The target is a DUF7041 domain-containing protein from Arthropoda.

Target sequence: MKEPSDSSDGKAVSHFEVSRIAVKVPPFWRENPAIWFLQLESQFITNGIVQDSTKYHTVVASVETEILSQVSDIITSPPNNDMYKTLKKRLINIFSDSEERRLKKLLQDA

Starting antibody Fv, numbered sequentially along each chain: VH: EVQLVQSGAEVKKPGESLRISCKGSGYSFTDDDISWVRQMPGKGLEWMGRIDPGNSGTNYSPSFQGHVTLSADKSISTAYLQWSSLKASDTAIYYCARLDFEPPYTLDSWGQGTLVTVSS VL: DIQMTQSPSSLSASVGDRVTITCRASQSIYQGLNWYQQKPGKAPKLLIYAAFLLHSGVPSRFSGRLSGTDFTLTISSLQPEDFATYYCQQIYSSSGTFGQGTKVEIK

Folding the sequences together gives this model.
Amino acid sequence: MKEPSDSSDGKAVSHFEVSRIAVKVPPFWRENPAIWFLQLESQFITNGIVQDSTKYHTVVASVETEILSQVSDIITSPPNNDMYKTLKKRLINIFSDSEERRLKKLLQDA
Amino acid sequence: EVQLVQSGAEVKKPGESLRISCKGSGYSFTDDDISWVRQMPGKGLEWMGRIDPGNSGTNYSPSFQGHVTLSADKSISTAYLQWSSLKASDTAIYYCARLDFEPPYTLDSWGQGTLVTVSS
Amino acid sequence: DIQMTQSPSSLSASVGDRVTITCRASQSIYQGLNWYQQKPGKAPKLLIYAAFLLHSGVPSRFSGRLSGTDFTLTISSLQPEDFATYYCQQIYSSSGTFGQGTKVEIK
Repeated sequence: MKEPSDSSDGKAVSHFEVSRIAVKVPPFWRENPAIWFLQLESQFITNGIVQDSTKYHTVVASVETEILSQVSDIITSPPNNDMYKTLKKRLINIFSDSEERRLKKLLQDA
Repeated sequence: EVQLVQSGAEVKKPGESLRISCKGSGYSFTDDDISWVRQMPGKGLEWMGRIDPGNSGTNYSPSFQGHVTLSADKSISTAYLQWSSLKASDTAIYYCARLDFEPPYTLDSWGQGTLVTVSS
Repeated sequence: DIQMTQSPSSLSASVGDRVTITCRASQSIYQGLNWYQQKPGKAPKLLIYAAFLLHSGVPSRFSGRLSGTDFTLTISSLQPEDFATYYCQQIYSSSGTFGQGTKVEIK
């Protein structure tokens, strides 16, 4: 299992500037995760975030535990490459528009 | 380099069956969905549906539901578009495209298109 | 059910012209809009995603803008290679519908 955020062993000096970029992550949008990711990715661009691992860890740090529990296999054993893309695809597919999700939405409005 | 290579042009008669193919390379085929897009002569683009090659899950446009079938064989990195009974109105160019998730729901790589001509 | 109304259906322009193409969504789709370019005999290619973000390798003369349900694609100085048909696509719903296209022709 590879955890890019844990690869730094504390001997890194201050000039390894991992920019603490203040991405304004909106709350995860269960009803339309594809648009949520577009909004998040706009933030990545405006803040100069390009690394897959940084994007991945931003999502993991920002999304509610309840949502992350549905992708716990990815969280505990991330793929070697394309961690963000893998997580994004899974979250979009789990929460994508469906007959079941549409029915839940109608019940919420009642 | 991501490439999608489609099967060649087809000339068919109404009522015949047909399966056309789209072979992906340069990426892990099961990582992304394949979308199919129709373009009738002189007309615009029409989204037909998509397939997840990893689990064979499909999503069809209502206009094509029941008329076409999407399938995939991940062992040979190939997606298929199939008609059980062609109509003359099926004459068109059919594109496959990779539905990417970086960013979500973009068609970032396209096949060259397959011309299907259905005429008596 | 989301309708995308694209206008104009065609336009004629000269090299160097500023060209603007519009798509209007029948409801709010937020930034859920892509723009594609298609040249005759070729597959479409992605230009813009999230309404205003340039896809990799797309020249900076292309730009996108949204205001409410109105989306525009602008080419600031038209080049010979920009004569093509342009399509918007909404991705707010899973159906992913396209606008009907705008053909940009040489004047």

All structures and effects on binding here are computed estimates, untested by experiment.

## Step 1: Heavy-chain D32Q

Problem: Heavy-chain D32, in CDR-H1, forms a salt bridge with target K85. What happens with D32Q?

Solution: Predicted affinity falls, and the starting design stays. The variant has no reliable modelled pose. Glutamine is longer than aspartate and uncharged, so lost attraction to the lysine is a likely cause.

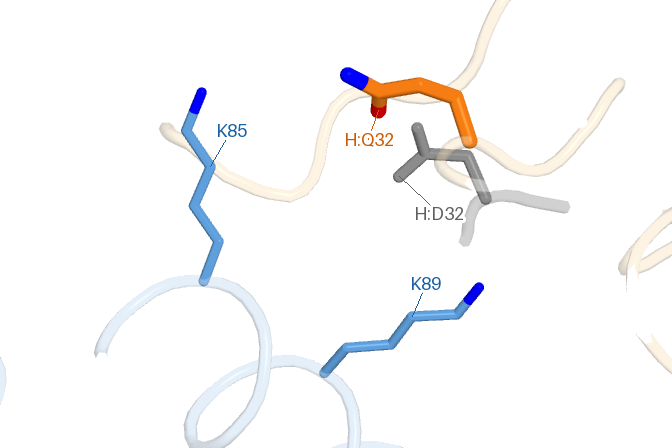
Heavy-chain D32Q near target K85 and K89, with the old side chain gray, the new one orange and target residues blue. Dashes in these pictures mark polar contacts in a single prediction; the text counts only contacts that most of the models share.

## Step 2: Heavy-chain F101G, light-chain F52T and I91Y

Problem: Heavy-chain F101 in CDR-H3 lies against target K89 and I92 and makes a backbone hydrogen bond to K88. Light-chain F52 in CDR-L2 grazes target S42, and light-chain I91 in CDR-L3 rests on target L38. How do F101G, F52T and I91Y fare together?

Solution: They bring a large predicted loss and are dropped. No dependable pose emerges. Glycine removes a ring from the interface and loosens the loop, while tyrosine might crowd target L38, but no single change can be blamed.

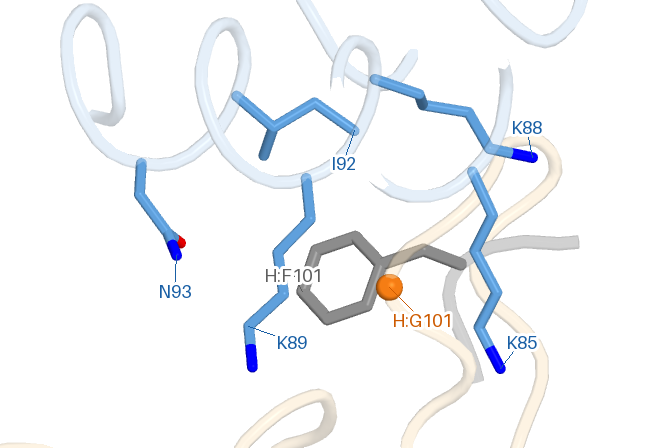
Heavy-chain F101G, overlaid on the earlier design's pose, with target K85, K88, K89, I92 and N93.

## Step 3: Light-chain Y30F, F52Y and Y92F

Problem: Light-chain Y30 (CDR-L1) and Y92 (CDR-L3) both sit against target W29 and I35. Y92 also meets target N32 through packing and a backbone hydrogen bond, while light-chain F52 skims target S42. What follows from Y30F, F52Y and Y92F?

Solution: Predicted binding is about the same, so the starting design remains. Both phenylalanines still cover target W29 and I35, and N32 keeps its hydrogen bond but loses the packing. Light-chain Y52 gains a hydrogen bond to target S42. The rings at 30 and 92 probably matter more than their hydroxyls, although opposing effects could cancel.

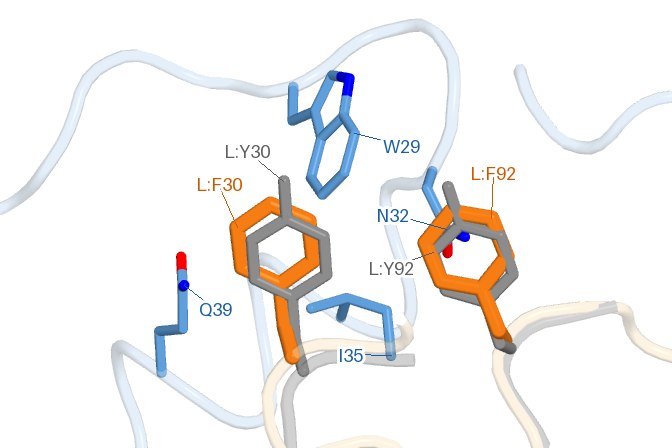
Light-chain Y92F and Y30F with target W29, N32, I35 and Q39.

## Step 4: Heavy-chain D100V, light-chain Q31L and Y92S

Problem: Heavy-chain D100 in CDR-H3 pairs with target K85, light-chain Q31 in CDR-L1 leans on target Q39, and light-chain Y92 contacts target W29, N32 and I35. What do D100V, Q31L and Y92S do?

Solution: The variant scores far below the starting design and is set aside. It cannot be placed on the target with confidence. Valine removes a charge that complements lysine, and serine cannot cover a tryptophan as a ring does. Either could contribute.

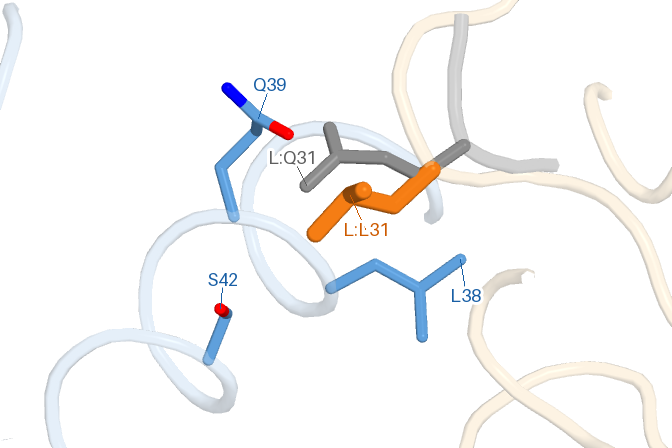
Light-chain Q31L with target L38, Q39 and S42.

## Step 5: Light-chain Q31P

Problem: Light-chain Q31 rests against Q39 on a target helix. What is the effect of Q31P alone?

Solution: It is predicted to weaken binding greatly and is not kept. Without a trustworthy pose, the reason is an inference: proline restricts the backbone and lacks an amide hydrogen, so it may distort the loop that presents light-chain Y30.

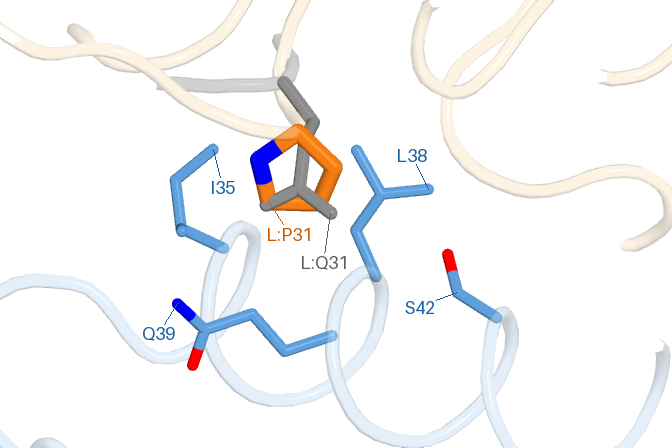
Light-chain Q31P with target I35, L38, Q39 and S42.

## Step 6: Heavy-chain P104V, light-chain Y49N

Problem: Heavy-chain P104 in CDR-H3 sits on the nonpolar target residues A34, L38 and I92. Light-chain Y49, in the framework, just reaches target I45. How does P104V with Y49N compare?

Solution: Predicted affinity rises, making this the best design so far. Heavy-chain V104 contacts target A34 and L38, while light-chain N49 has no lasting contact. Heavy-chain P103 and light-chain Q31 now also meet target L38, and P103 gains a backbone hydrogen bond to target K88. Valine may let the loop settle differently while staying nonpolar, but this step does not separate the two changes.

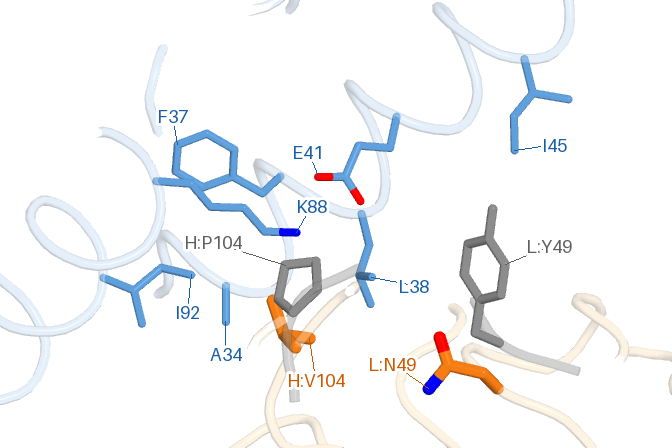
Heavy-chain P104V and light-chain Y49N with target residues including A34, L38, I45, K88 and I92.

## Step 7: Heavy-chain R50K and D100E

Problem: Heavy-chain R50 in CDR-H2 has no stable target partner here, and heavy-chain D100 now only brushes target K85. R50K and D100E both preserve charge. What is the result?

Solution: The pair is predicted to impair binding and is discarded. Heavy-chain E100 forms a salt bridge with target K85, heavy-chain K50 finds no partner, and light-chain Q31 loses its packing against target L38. These contacts do not clearly explain the loss, but they show that a new salt bridge need not mean a better design.

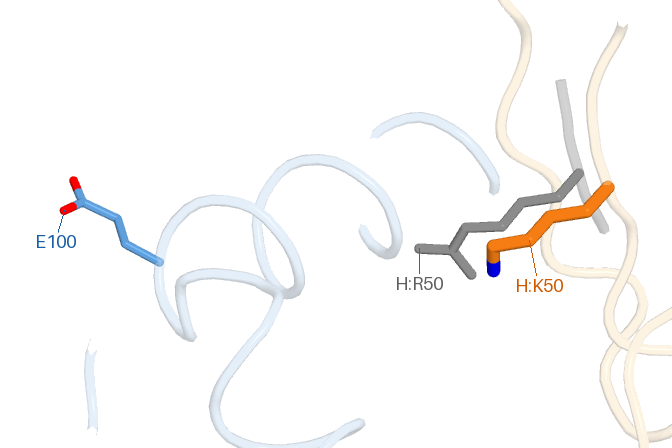
Heavy-chain R50K with target E100.

## Step 8: Heavy-chain D31S and F101Y, light-chain L53R

Problem: Heavy-chain D31 in CDR-H1 makes a backbone hydrogen bond to target K89. Heavy-chain F101 contacts target K88, K89 and I92, and light-chain L53 in CDR-L2 grazes target I45. What comes of D31S, F101Y and L53R?

Solution: They give a predicted gain, and all three are carried forward. Heavy-chain Y101 keeps the old contacts and adds a hydrogen bond to target N93. Heavy-chain S31 retains the bond to target K89, which gains salt bridges from heavy-chain D33 and D52. Light-chain R53 lightly touches target E41 and I45. The added hydroxyl and the charge pairing around K89 are both plausible contributors.

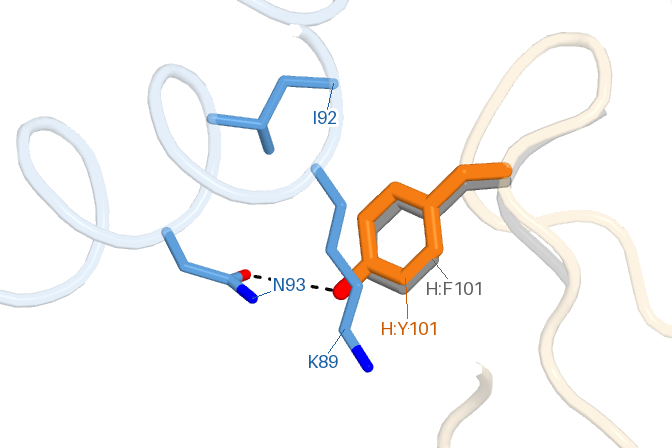
Heavy-chain F101Y with target K89, I92 and N93.

## Step 9: Light-chain Q31L

Problem: Light-chain Q31 currently lies against target L38. How does Q31L fare on its own?

Solution: Predicted affinity holds roughly level, and the change is not adopted. Leucine contacts target L38 and Q39, and heavy-chain V104 reaches target I92. The glutamine's amide seems dispensable, which supports a backbone explanation for step 5 and points toward the other changes in step 4.

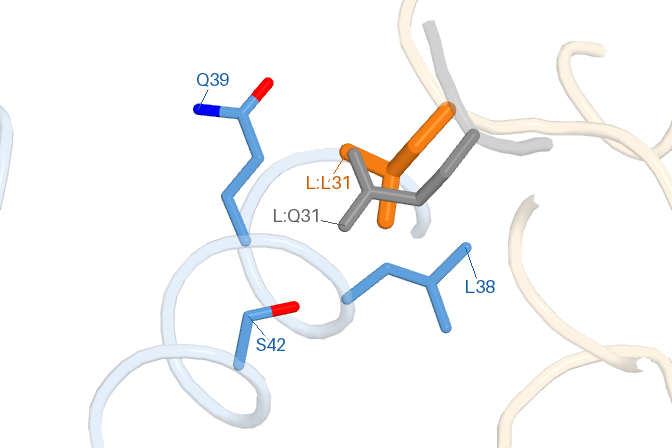
Light-chain Q31L with target L38, Q39 and S42.

## Step 10: Heavy-chain E102Y

Problem: Heavy-chain E102 in CDR-H3 makes only glancing contact with target K88. What does E102Y do?

Solution: It scores below the best design so far, so glutamate stays. The tyrosine hydrogen-bonds to target K55 and lies against Y84 and K85, but heavy-chain P103 loses its contacts with target L38 and K88. The ring may shift the loop, and giving up a negative charge among lysines may cost more than the packing returns.

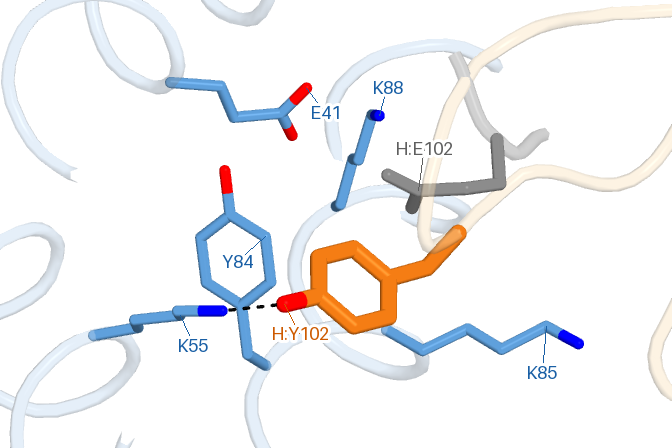
Heavy-chain E102Y with target E41, K55, Y84, K85 and K88.

## Step 11: Heavy-chain R50L and Y101T, light-chain A50K

Problem: Heavy-chain R50 now forms a salt bridge with target D97. Heavy-chain Y101 engages target K88, K89, I92 and N93, and light-chain A50 in CDR-L2 skims target L38. What happens with R50L, Y101T and A50K?

Solution: Predicted affinity falls sharply, and none is kept. No reliable pose is available to sort out the causes. Leucine cannot form the salt bridge, threonine lacks the ring's reach, and lysine brings a long, charged side chain toward nonpolar target L38.

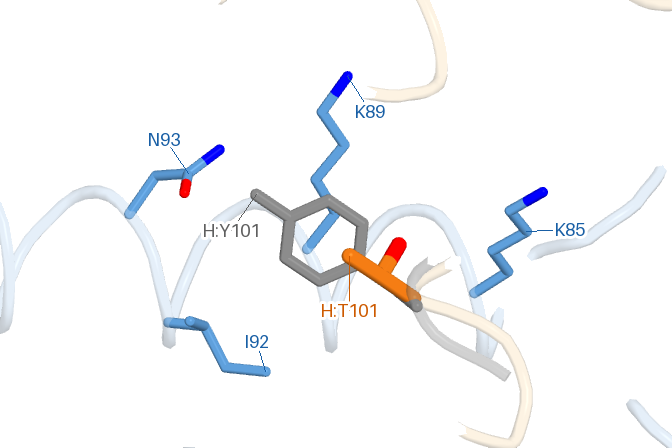
Heavy-chain Y101T, overlaid on the earlier design's pose, with target K85, K89, I92 and N93.

## Step 12: Heavy-chain Y101W and Y105F, light-chain R53E

Problem: Heavy-chain Y101 contacts target K88, K89 and I92 and hydrogen-bonds to N93. Heavy-chain Y105, also in CDR-H3, covers target A34 and I92 and hydrogen-bonds to S96. Light-chain R53 brushes target E41 and I45. How do Y101W, Y105F and R53E compare?

Solution: Together they are predicted to weaken binding and are left behind. Both rings keep their packing, and heavy-chain V104 gains contact with target I92, but the bonds to target N93 and S96 disappear. Light-chain E53 makes no persistent contact. The missing hydroxyls could be responsible, as could repulsion from target E41.

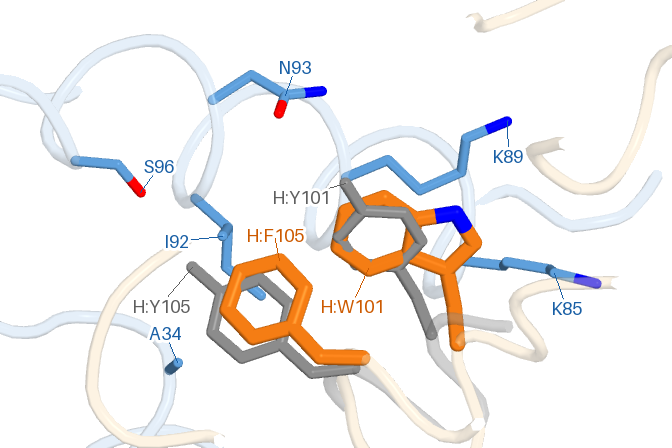
Heavy-chain Y101W and Y105F with target A34, K85, K89, I92, N93 and S96.

## Step 13: Light-chain N49Y

Problem: Light-chain N49 has no regular contact with the target. What follows when N49Y restores the original framework residue?

Solution: The change is predicted to improve binding and joins the best design so far. Tyrosine has no regular target contact either, so its effect is probably indirect, perhaps through support of CDR-H3. Heavy-chain E102 gains a salt bridge to target K55, and heavy-chain V104 meets target I92. The contacts that heavy-chain P103 and light-chain Q31 gained in step 6 vanish. In hindsight, P104V is the likelier source of that earlier gain.

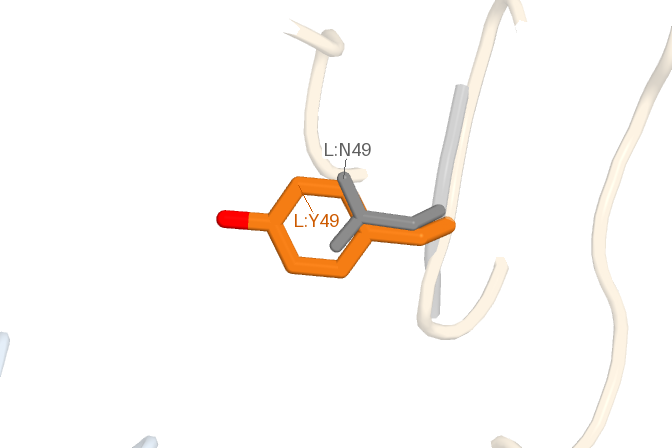
Light-chain N49Y, with no target residue near enough to draw.

## Step 14: Heavy-chain Y101D, light-chain Y92Q

Problem: Heavy-chain Y101 meets target K88, K89, I92 and N93, while light-chain Y92 meets target W29, N32 and I35. What is the effect of Y101D with Y92Q?

Solution: The predicted loss is large, and both tyrosines stay. The variant yields no credible pose. An aspartate near lysines might seem attractive, but these smaller polar residues probably cannot replace the rings' broad packing. Their separate costs are unknown.

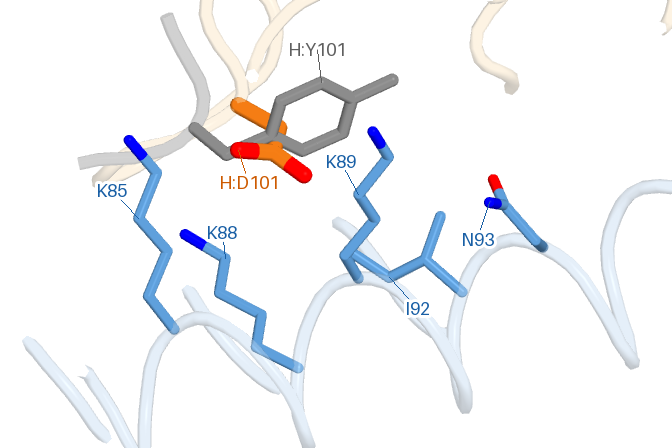
Heavy-chain Y101D with target K85, K88, K89, I92 and N93.

## Step 15: Heavy-chain N59E, light-chain Y30H

Problem: Heavy-chain N59 in CDR-H2 hydrogen-bonds to target D97, and light-chain Y30 rests on target W29 and I35. What do N59E and Y30H bring?

Solution: Predicted binding is essentially unchanged, and neither is retained. Heavy-chain E59 loses contact with the target, while light-chain H30 preserves the packing. A smaller, more polar ring seems adequate there.

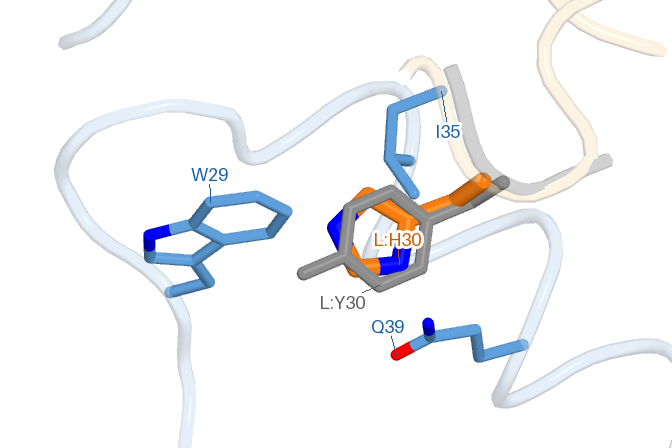
Light-chain Y30H with target W29, I35 and Q39.

## Step 16: Heavy-chain N59E

Problem: Heavy-chain N59 still bonds to target D97. What does N59E do alone?

Solution: It scores about level with the best design so far, which stands. The hydrogen bond is again lost, suggesting that it adds little. This also makes it unlikely that large opposing effects cancel in step 15.

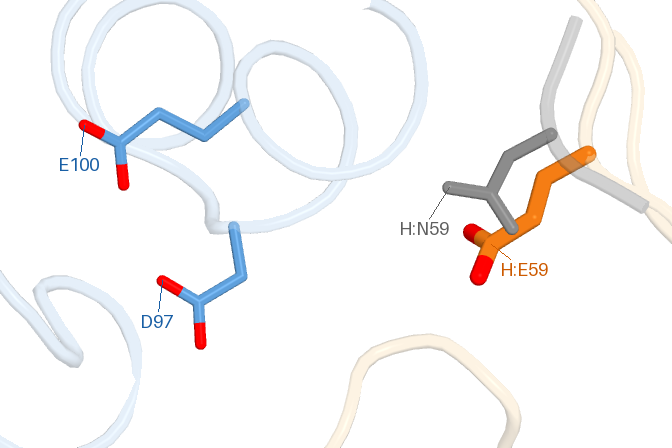
Heavy-chain N59E with target D97 and E100.

## Step 17: Light-chain Q31L and F52E

Problem: Light-chain Q31 now only grazes target L38 and Q39, and light-chain F52 has no consistent target contact. How do Q31L and F52E fare?

Solution: Predicted affinity barely moves, and the pair is not taken up. Light-chain L31 settles against target L38 and Q39, while light-chain E52 stays unengaged. Heavy-chain E102 trades its salt bridge with target K55 for packing against K85, and heavy-chain V104 reaches target K88. These shifts may offset one another or simply matter little.

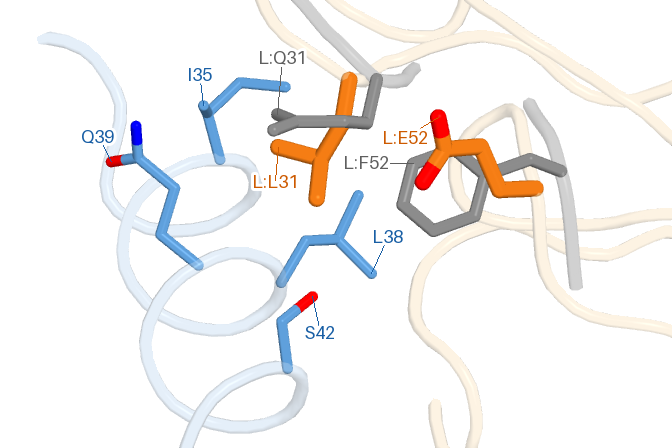
Light-chain Q31L and F52E with target I35, L38, Q39 and S42.

## What the predictions favor

The best design overall comes from step 13 and carries heavy-chain D31S, F101Y and P104V with light-chain L53R. It scores far above the start, and its interface is predicted with moderate confidence.

Final sequence: VH: EVQLVQSGAEVKKPGESLRISCKGSGYSFTSDDISWVRQMPGKGLEWMGRIDPGNSGTNYSPSFQGHVTLSADKSISTAYLQWSSLKASDTAIYYCARLDYEPVYTLDSWGQGTLVTVSS VL: DIQMTQSPSSLSASVGDRVTITCRASQSIYQGLNWYQQKPGKAPKLLIYAAFRLHSGVPSRFSGRLSGTDFTLTISSLQPEDFATYYCQQIYSSSGTFGQGTKVEIK

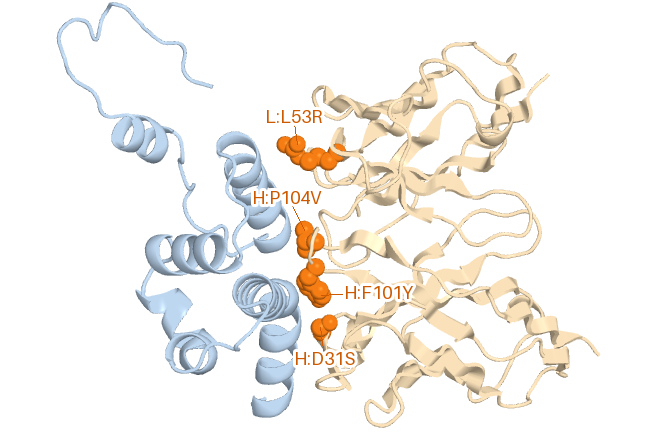
The whole final complex, with the target pale blue, the binder pale orange and side chains that differ from the start as orange spheres.

The predictions favor aromatic and nonpolar side chains over target W29, A34, I35, L38 and I92. Heavy-chain 101 appears to need a ring, with tyrosine also reaching target N93. Heavy-chain V104 and Y105 cover target A34 and I92, and V104 shares target L38 with the small light-chain A50. Rings at light-chain 30 and 92 cover target W29 and I35 and seem not to need hydroxyls. Tyrosine is preferred to asparagine at light-chain 49, even without a steady contact.

Around this patch, the predictions favor acidic partners for the target's lysines: heavy-chain D32 and D100 for target K85, heavy-chain D33 and D52 for target K89, and heavy-chain E102 for target K55. Heavy-chain 59 and light-chain 52 look more permissive, and light-chain 31 accepts leucine.

The clearest changes to avoid, each tested alone, are light-chain Q31P and heavy-chain D32Q and E102Y. Keep the rings at heavy-chain 101 and light-chain 92 as well: every variant lacking either shows a large predicted loss, although each also carries other changes.